The target is a transglycosylase SLT domain-containing protein from Campylobacterales.

Target sequence: MLSGALLSADQVQNEFRMPDIVLDAIKHCECLNENGACNPHVIRINSIDDAQRAGAAGFAVNGHLIRCGSTQECAMQAQALIDGGINNLDLGPYQINYKYHPNPFVHEYFDESSAREKANGILTRLVKSFGYSWETLGRYHHAPTDPARNARYYRKMYAYIYGNGFKAEGTE

Starting minibinder sequence: MESPEDELTRKYAKGNSPEIPGIPDNPEEATPEQLAAMRAELEELEALATPEKLDEVFEKIFGFPPKQ

In silico complex, binder last:
């Protein structure tokens, strides 16, 4: 099996973890910034039709976003949306998509530690599938079937990493 | 005085990640104005990071060069 066969995503994930600066860059790109601080208590409803339906159902939707105030409130509102058939949601500080990365413990999307490990798992599976490259990191946001959206994302990650991790080491 | 490259790096590196306001994940939901703003932003980001610099930073992060 292992001789000549691809390792499973779980096997590679157990042997390698994304560097913290990469996970920090994901959070930088994803977390709603309010007055210079990450607001982790956010639900993004990805379809405009679904956002309109949620608003009609009484959720406090502003554009595509619900600001839900706490992990508990976010979990309750996200679960209610899911139960009502709205499941294409980006959740919490790492904006993990529920439809593509389902988890029955919905509060975990909004808890920093739990969500960070899920983001690590997503990135680890991406590199196992597509190889270690900036394009692969950009797949966290968008596949390169839209190359501009993919590149915009990984270049923002680059700017964060260079400006916060490596430019400081080479500061004149 | 901060160079144009340093200012651009700081713009995209600070805790307020620059977002094109209201741009949807689904491209068919984006207005032409939103798409034009995204393209202009990408041009800035491309000017910031040459392919060589991207490779250099990748290798510093991971300890090996990126896959082609």
């Amino acid at each position: 099996m292992l001789s000549g066969a691809l390792l499973s995503a779980d096997q590679v994930q157990n042997e390698f973890r994304m560097p913290d600066i990469v996970l920090d860059a994901i959070k930088h790109c994803e977390c709603l910034n309010e007055n210079g601080a990450c607001n982790p208590h956010v639900i993004r409803i990805n379809s405009i039709d679904d956002a309109q339906r949620a608003g009609a159902a009484g959720f406090a939707v502003n554009g595509h976003l619900i600001r839900c105030g706490s992990t508990q409130e976010c979990a309750m509102q996200a679960q209610a949306l899911i139960d009502g058939g709205i499941n294409n949601l980006d959740l919490g500080p790492y904006q993990i998509n529920y439809k593509y990365h389902p988890n029955p413990f919905v509060h975990e999307y909004f808890d920093e530690s739990s969500a960070r490990e899920k983001a690590n798992g997503i990135l680890t599976r991406l590199v196992k599938s597509f190889g270690y490259s900036w394009e692969t990191l950009g797949r966290y946001h968008h596949a390169p079937t839209d190359p501009a959206r993919n590149a915009r994302y990984y270049r923002k990650m680059y700017a964060y990493i260079y400006g916060n991790g490596f430019k400081a080491e080479g500061t004149e | 005085m901060e160079s144009p490259e340093d200012e651009l790096t700081r713009k995209y590196a600070k805790g307020n990640s620059p977002e094109i306001p209201g741009i949807p994940d689904n491209p068919e939901e984006a207005t032409p104005e939103q798409l034009a703003a995204m393209r202009a932003e990408l041009e800035e980001l491309e000017a910031l990071a040459t392919p060589e610099k991207l490779d250099e930073v990748f290798e510093k992060i991971f300890g090996f060069p990126p896959k082609q």

All structures here are modeled, and every effect on binding is a computed estimate that no experiment has tested.

The variant p.Leu42Arg/p.Leu45Glu/p.Ile61Thr is a poorer predicted binder than the starting design, which remains the reference. In the binder's second helix, Leu42 and Leu45 lie against a target helix bearing Arg152, Arg155 and Lys156. The new Arg42 puts a positive charge beside target Arg152, while Glu45 only grazes Lys156. In the third helix, Thr61 keeps target Pro19 but loses Ile21, Trp134 and Ile161, and the binder shifts. Charge repulsion and lost nonpolar contact probably both contribute.

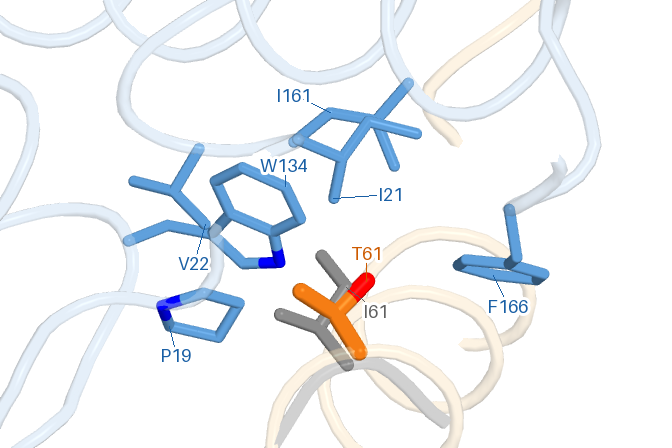
The swap p.Ile61Thr is shown with the old side chain in gray, the new one in orange, and target residues including Pro19, Trp134 and Ile161 in blue. Dashes in these pictures mark polar contacts in a single prediction; only those that persist from model to model count as bonds in the text.

Predicted binding is stronger with p.Thr9Ile/p.Asn16Asp/p.Leu42Ile, which becomes the reference. In the binder's first helix, Thr9 touches only target Tyr162, whereas the larger, nonpolar Ile9 also reaches Gly163 and Lys167. Binder loop residue 16 stays against target Asn33, and Ile42 keeps target Arg152 while giving up Ala148 and Ala151. The broader contact at position 9 is a plausible source of the gain, though the swaps are not tested separately.

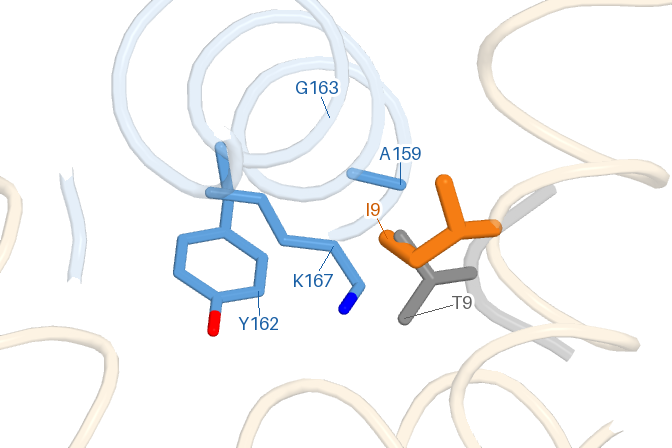
The swap p.Thr9Ile appears beside target Ala159, Tyr162, Gly163 and Lys167.

The combination p.Ile9Val/p.Asp25Pro/p.Glu41Arg/p.Asp55Met is predicted to be very harmful and is dropped. It cannot be placed reliably on the target, so only the old contacts offer clues. Glu41, in the binder's second helix, forms salt bridges with target Arg152 and Lys156, which arginine would be expected to repel. Proline may also disturb the binder loop where Asp25 makes a backbone hydrogen bond to target Arg149.

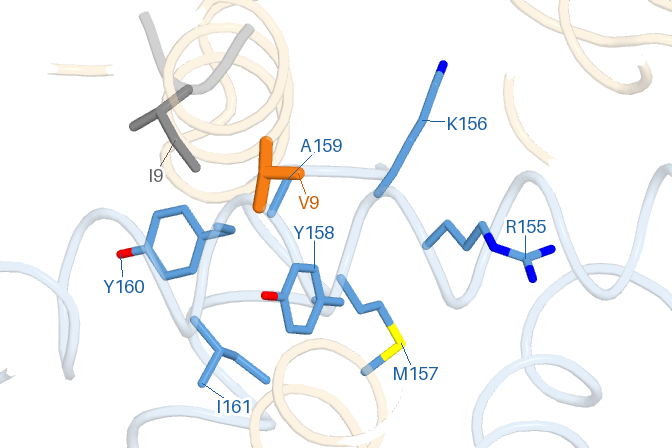
The swap p.Ile9Val is shown with the variant laid onto the reference pose, alongside target residues Arg155 through Ile161.

With p.Glu5Ile/p.Leu48Ile/p.Phe64Tyr, predicted binding is weaker, and the reference stands. Binder position 5 goes from brushing target Tyr162 and Lys167 to having no lasting partner. At the end of the second helix, position 48 trades contact with target Ala159 for a backbone hydrogen bond to Tyr158. Binder Tyr64 meets target Tyr132 as phenylalanine does. These modest differences do not clearly explain the loss.

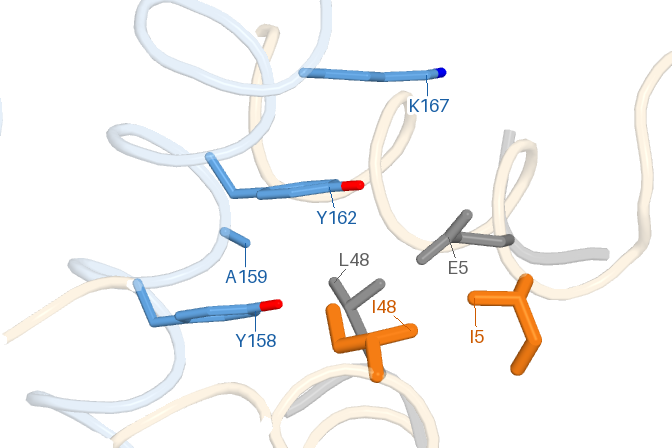
The swaps p.Leu48Ile/p.Glu5Ile are drawn with target Tyr158, Ala159, Tyr162 and Lys167.

The variant p.Tyr12Leu/p.Gly15His/p.Asp25Gln/p.Pro27Tyr is a much poorer predicted binder and is set aside. Backbone hydrogen bonds from binder Tyr12 to target His28, and from binder Pro24 and Asp25 to target Arg149, disappear as the pose moves. None of the new residues finds a firm partner. Even a backbone contact can be vulnerable to a swap, presumably because side chains influence where the chain lies.

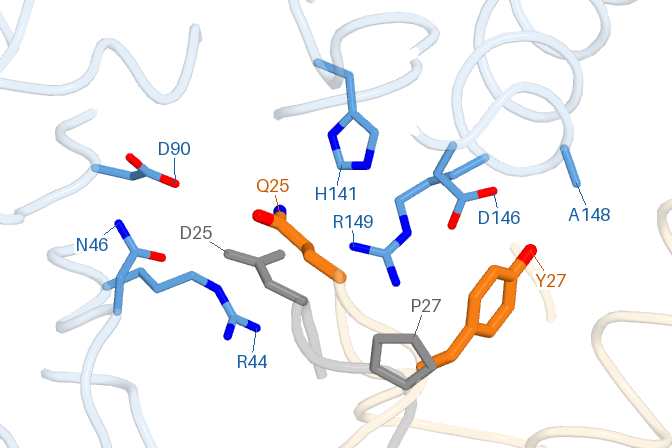
The swaps p.Asp25Gln/p.Pro27Tyr are shown near target Arg44, Asp90 and Arg149, with the reference binder laid onto the new pose.

Predicted binding weakens with p.Glu5Asp/p.Ile42Met/p.Phe64Leu, so it is not kept. Binder Met42 adds target Ala148 to its contact with Arg152, and Asp5 stays clear of the target. In the binder's tail, Leu64 scarcely reaches target Tyr132, against which Phe64 rests. Losing this pairing of aromatic rings may outweigh anything methionine adds.

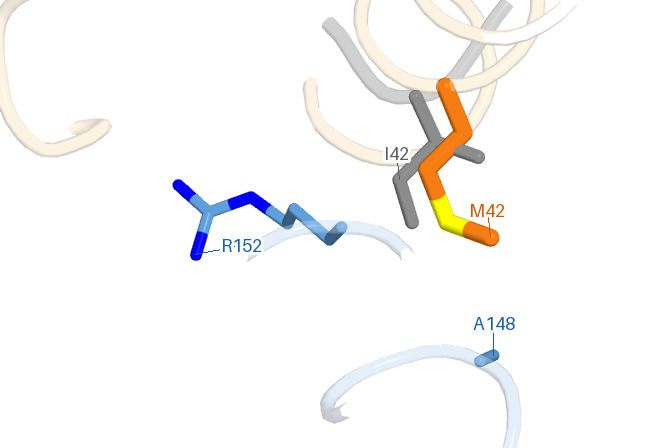
The swap p.Ile42Met is seen next to target Ala148 and Arg152.

The pair p.Leu45Met/p.Leu54Glu gives far weaker predicted binding and is discarded. Leu54, in the binder's third helix, nestles among target Trp134, Tyr154 and Tyr158. Glutamate keeps the backbone hydrogen bond to Trp134 and gains a salt bridge to target Arg155, but lies against only Tyr158 of those rings. A charge is probably costly in this aromatic setting, even with a partner nearby. Binder Met45 also loses target Arg152 and may share the blame.

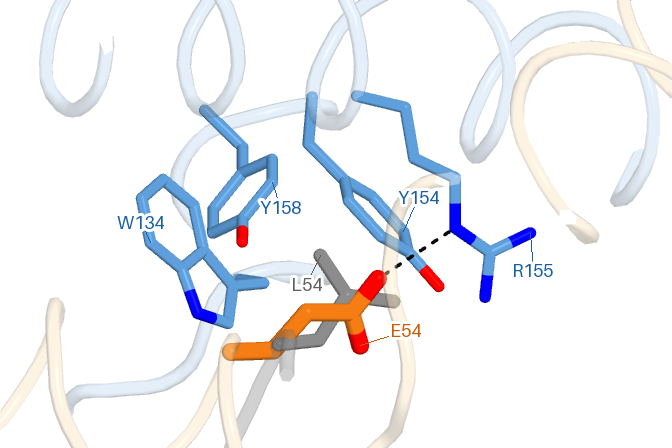
The swap p.Leu54Glu is drawn among target Trp134, Tyr154, Arg155 and Tyr158.

The variant p.Glu29Asp/p.Val57Leu is predicted to be harmless but brings no gain, so the reference stays. The shorter Asp29 loosens a binder loop's contact with target Ile48. In the third helix, Leu57 retains valine's target neighbors Trp134, Tyr158, Tyr162 and Phe166, and adds Ile161. This aromatic patch appears to have room for a slightly larger aliphatic side chain.

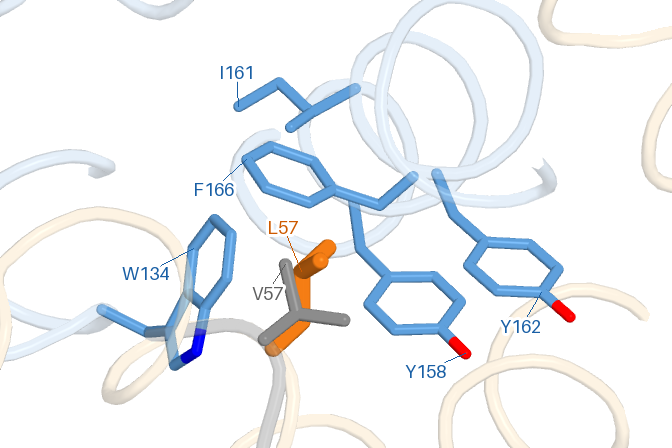
The swap p.Val57Leu is shown with target Trp134, Tyr158, Ile161, Tyr162 and Phe166.

Introducing p.Glu41Leu/p.Lys60Tyr makes a far poorer predicted binder, which is not retained. The model yields no trustworthy arrangement of the complex. In the reference, binder Lys60 leans on target Phe166, and Glu41 pairs with target Arg152 and Lys156 through salt bridges that leucine cannot make. Both variants that remove Glu41 lose a defined pose, which suggests that its charge matters, although each carries other swaps.

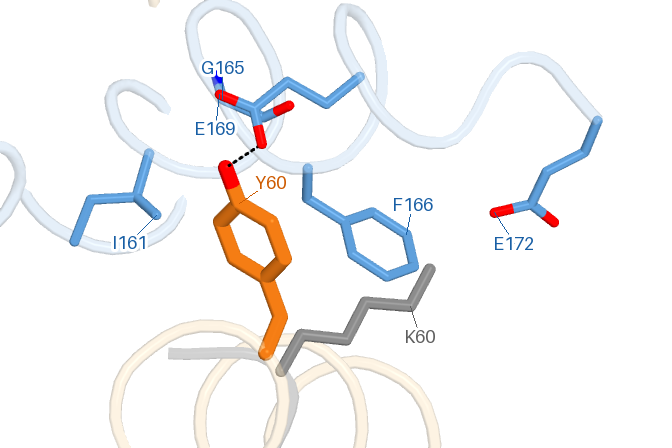
The swap p.Lys60Tyr appears with target Ile161, Phe166 and Glu169.

Predicted binding is essentially unchanged by p.Ile9Val/p.Asp16Glu/p.Val57Leu/p.Lys67Ala, and the reference is kept. Binder Val9 touches only target Tyr162, Glu16 lets go of target Asn33, and Leu57 again reaches target Ile161. In the tail, Ala67 preserves lysine's contact with target Gly131 and its hydrogen bond to Tyr132. That bond joins the two backbones, which may be why the long side chain seems dispensable.

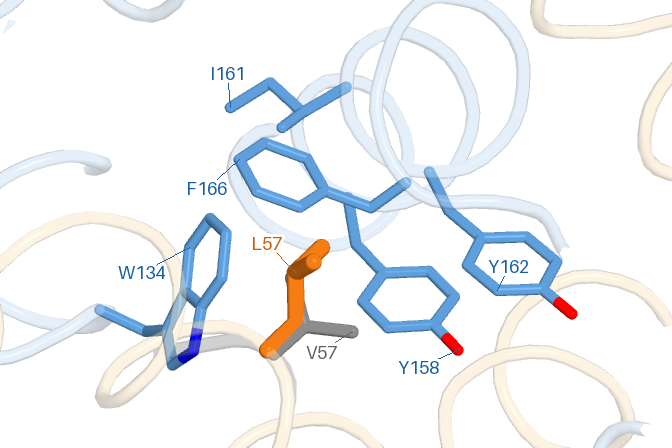
Target Trp134, Tyr158, Ile161, Tyr162 and Phe166 surround the swap p.Val57Leu.

The set p.Ile9Arg/p.Ile20Gln/p.Met38Glu/p.Leu54Glu is predicted to be harmful and is left behind. Glu38, in the binder's second helix, keeps methionine's contacts with target Arg149 and Arg152 and adds salt bridges to both. However, binder Arg9 retains only target Tyr162, and Glu54 again gives up close packing with target Trp134 and Tyr154. Position 20 has little contact either way. The nonpolar losses could be masking a useful charge pair.

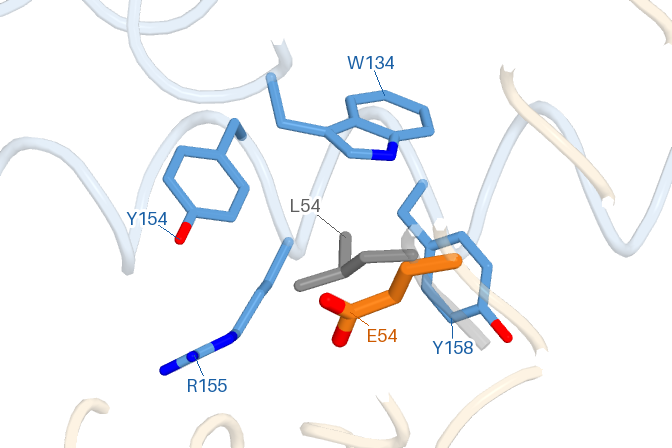
Target Trp134, Tyr154, Arg155 and Tyr158 frame the swap p.Leu54Glu.

With p.Ala13Asn/p.Asp25Leu/p.Glu46Asp/p.Lys60Trp, the design is a poorer predicted binder, and the reference holds. Each new binder residue finds a target partner: Asn13 bonds to the backbone of Tyr160, Leu25 touches Asn46, Asp46 pairs with Arg155, and Trp60 spreads across Ile161, Gly165, Phe166 and Glu169. Yet the old backbone hydrogen bonds of binder positions 13, 25 and 49 vanish, and Val57 parts from target Tyr162. The new contacts may come at the expense of better ones.

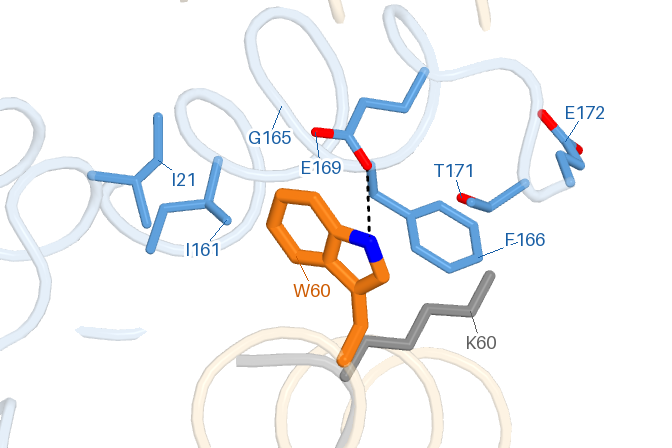
The swap p.Lys60Trp is shown beside target Ile161, Gly165, Phe166 and Glu169.

Predicted binding is much weaker for p.Phe58Met/p.Ile61Trp, which is rejected. Both swaps lie in the binder's third helix. Met58 lacks phenylalanine's contact with target Tyr132, and Trp61 leaves target Pro19 and Trp134 for Ile21, Gly165 and Glu169. Neighboring binder Phe62 also loses target Met18 and Tyr132. Tryptophan may be too bulky for the space isoleucine fills, though the missing ring at position 58 could matter too.

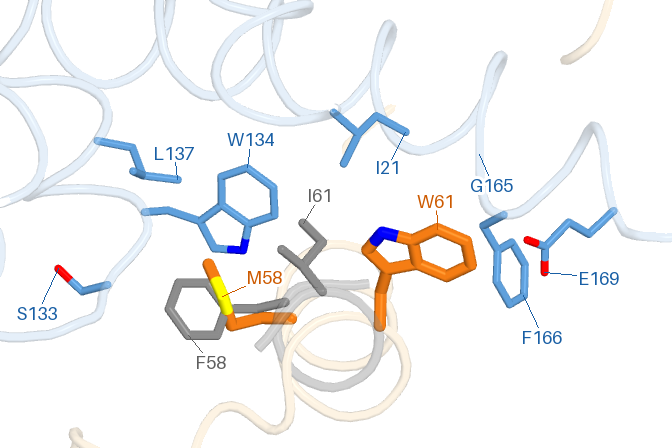
The swaps p.Ile61Trp/p.Phe58Met are drawn with target Ile21, Ser133, Trp134 and Phe166.

The combination p.Asp16Thr/p.Ile23Ala/p.Ile42Ala/p.Lys67Pro is predicted to be roughly neutral and is not adopted. Binder Thr16 forms hydrogen bonds with target Asn33 and touches Cys38, while its loop neighbors Gly15 and Ser17 engage target His28. In exchange, the alanines at 23 and 42 lose target Arg44 and Arg152, respectively. Pro67, which has no amide hydrogen, loses the backbone bond to target Tyr132. Gains and losses seem to cancel.

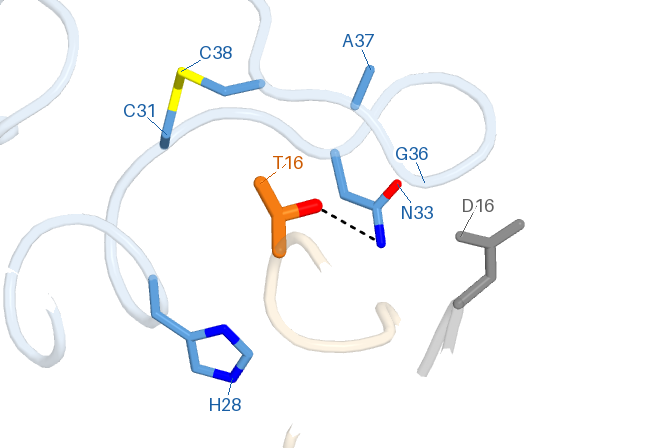
The swap p.Asp16Thr is shown near target His28, Asn33 and Cys38, with the reference binder laid onto the new pose.

The variant p.Ile9Val/p.Lys14Gly/p.Ile61Val is about as good a predicted binder as the reference, which stays in place. Binder Val9 keeps target Tyr162 and Lys167, while Gly14 gives up a hydrogen bond to the backbone of target Gly163. Val61 holds target Pro19 and Phe166 and trades Trp134 and Ile161 for Ile21. Valine is nonpolar and branches near the backbone like isoleucine, which may explain why it is tolerated.

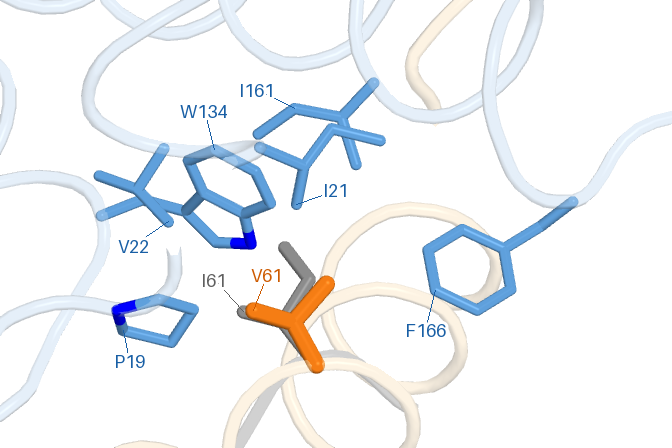
The swap p.Ile61Val appears among target Pro19, Ile21, Trp134, Ile161 and Phe166.

The pair p.Gly22Asn/p.Asp25Lys is predicted to be helpful and becomes the reference. Both sit in the long loop between the binder's first and second helices. Lys25 keeps the backbone hydrogen bond to target Arg149, lies against His141 and forms a salt bridge with Asp90. A long, positive side chain can pair with an acid that aspartate would repel. Binder position 22 has no stable contact before or after, so lysine is the likelier cause, although Asn22 could affect the loop's shape.

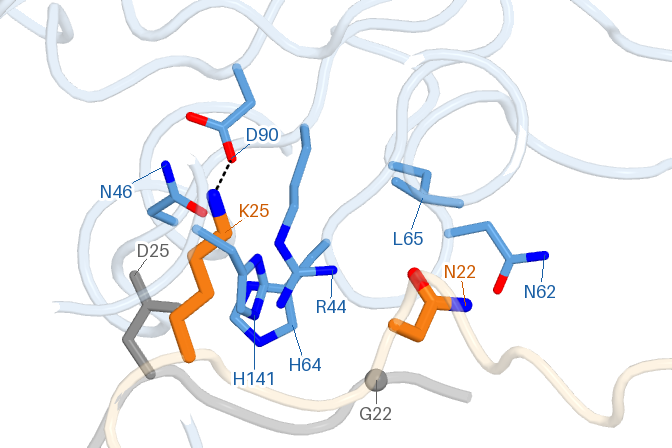
The swaps p.Asp25Lys/p.Gly22Asn are shown with target Arg44, Asn46, Asp90 and His141.

For p.Lys25Thr/p.Lys53Phe/p.Ile61Leu, predicted binding is weaker, leaving the reference as it is. Binder Thr25 gains a hydrogen bond to target Asn46 but forfeits the salt bridge to Asp90. In the third helix, Phe53 adds target Tyr162 to its contact with Tyr158, while Leu61 exchanges target Trp134 for Val22. The lost charge pair and the altered shape at position 61 are both reasonable suspects.

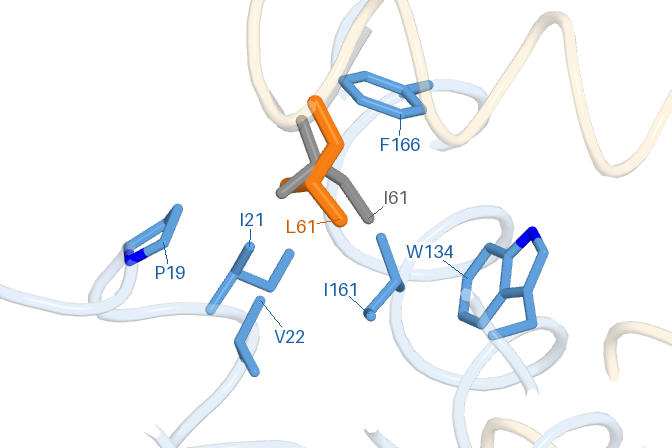
The swap p.Ile61Leu is drawn with target Pro19, Val22, Trp134, Ile161 and Phe166.

The variant p.Lys14Gly/p.Ile23Leu/p.Met38Glu/p.Ile42Leu is a better predicted binder and takes over as the reference. Where binder Ile23 only skims target Arg44, Leu23 makes a backbone hydrogen bond to it and rests against Arg149. Binder Glu38 adds a salt bridge to that same Arg149, this time with Leu54 intact, and the restored Leu42 regains target Ala148 and Ala151. Gly14 gives up a hydrogen bond to target Asn164. A closer match of shape and charge around target Arg149 probably explains the gain, but no single swap can be credited.

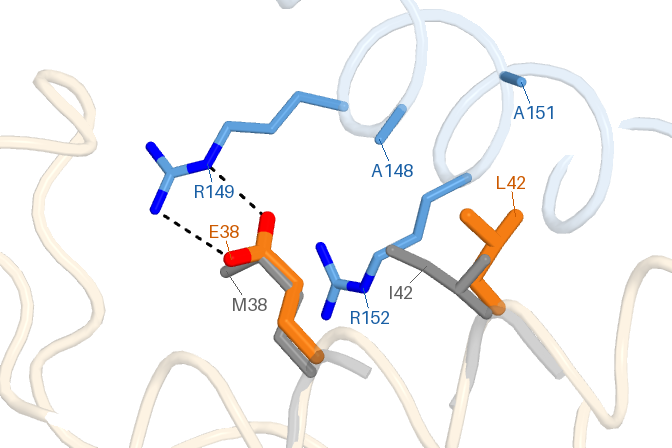
The swaps p.Met38Glu/p.Ile42Leu face target Ala148, Arg149, Ala151 and Arg152.

This reference is the best design overall, with a confidently modeled interface and far stronger predicted binding than the start. It carries p.Thr9Ile/p.Lys14Gly/p.Asn16Asp/p.Gly22Asn/p.Ile23Leu/p.Asp25Lys/p.Met38Glu.

Final sequence: MESPEDELIRKYAGGDSPEIPNLPKNPEEATPEQLAAERAELEELEALATPEKLDEVFEKIFGFPPKQ

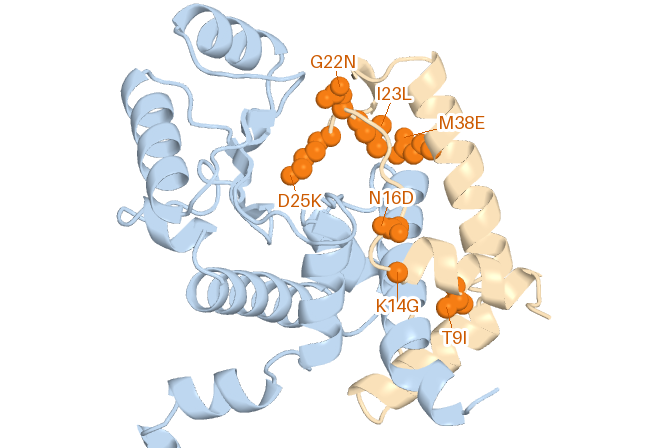
The whole final complex is shown with the target in pale blue, the binder in pale orange, and side chains that differ from the start as orange spheres.

The predictions favor a binder whose third helix presents a nonpolar face to target Pro19, Tyr132, Trp134, Tyr158 and Phe166. That means leucine at binder position 54, valine or leucine at 57, phenylalanine at 58 and 62, and isoleucine or valine at 61. At the edges, they favor isoleucine or valine at 9 against target Tyr162, and phenylalanine at 64 against target Tyr132.

Along the target's positively charged stretch from Arg149 to Lys156, they favor glutamates at binder positions 38 and 41, with leucines at 23, 42 and 45, although 23 and 42 tolerate some variation. Lysine is preferred at 25, where it reaches target Asp90.

The swaps to avoid, all judged in combination with others, are those that remove the binder's acid at 41, put a positive charge at 42 or a negative one at 54, or place a polar or bulky residue at 61. Added contacts alone are a poor guide, since predicted binding can weaken when they displace established packing and backbone hydrogen bonds.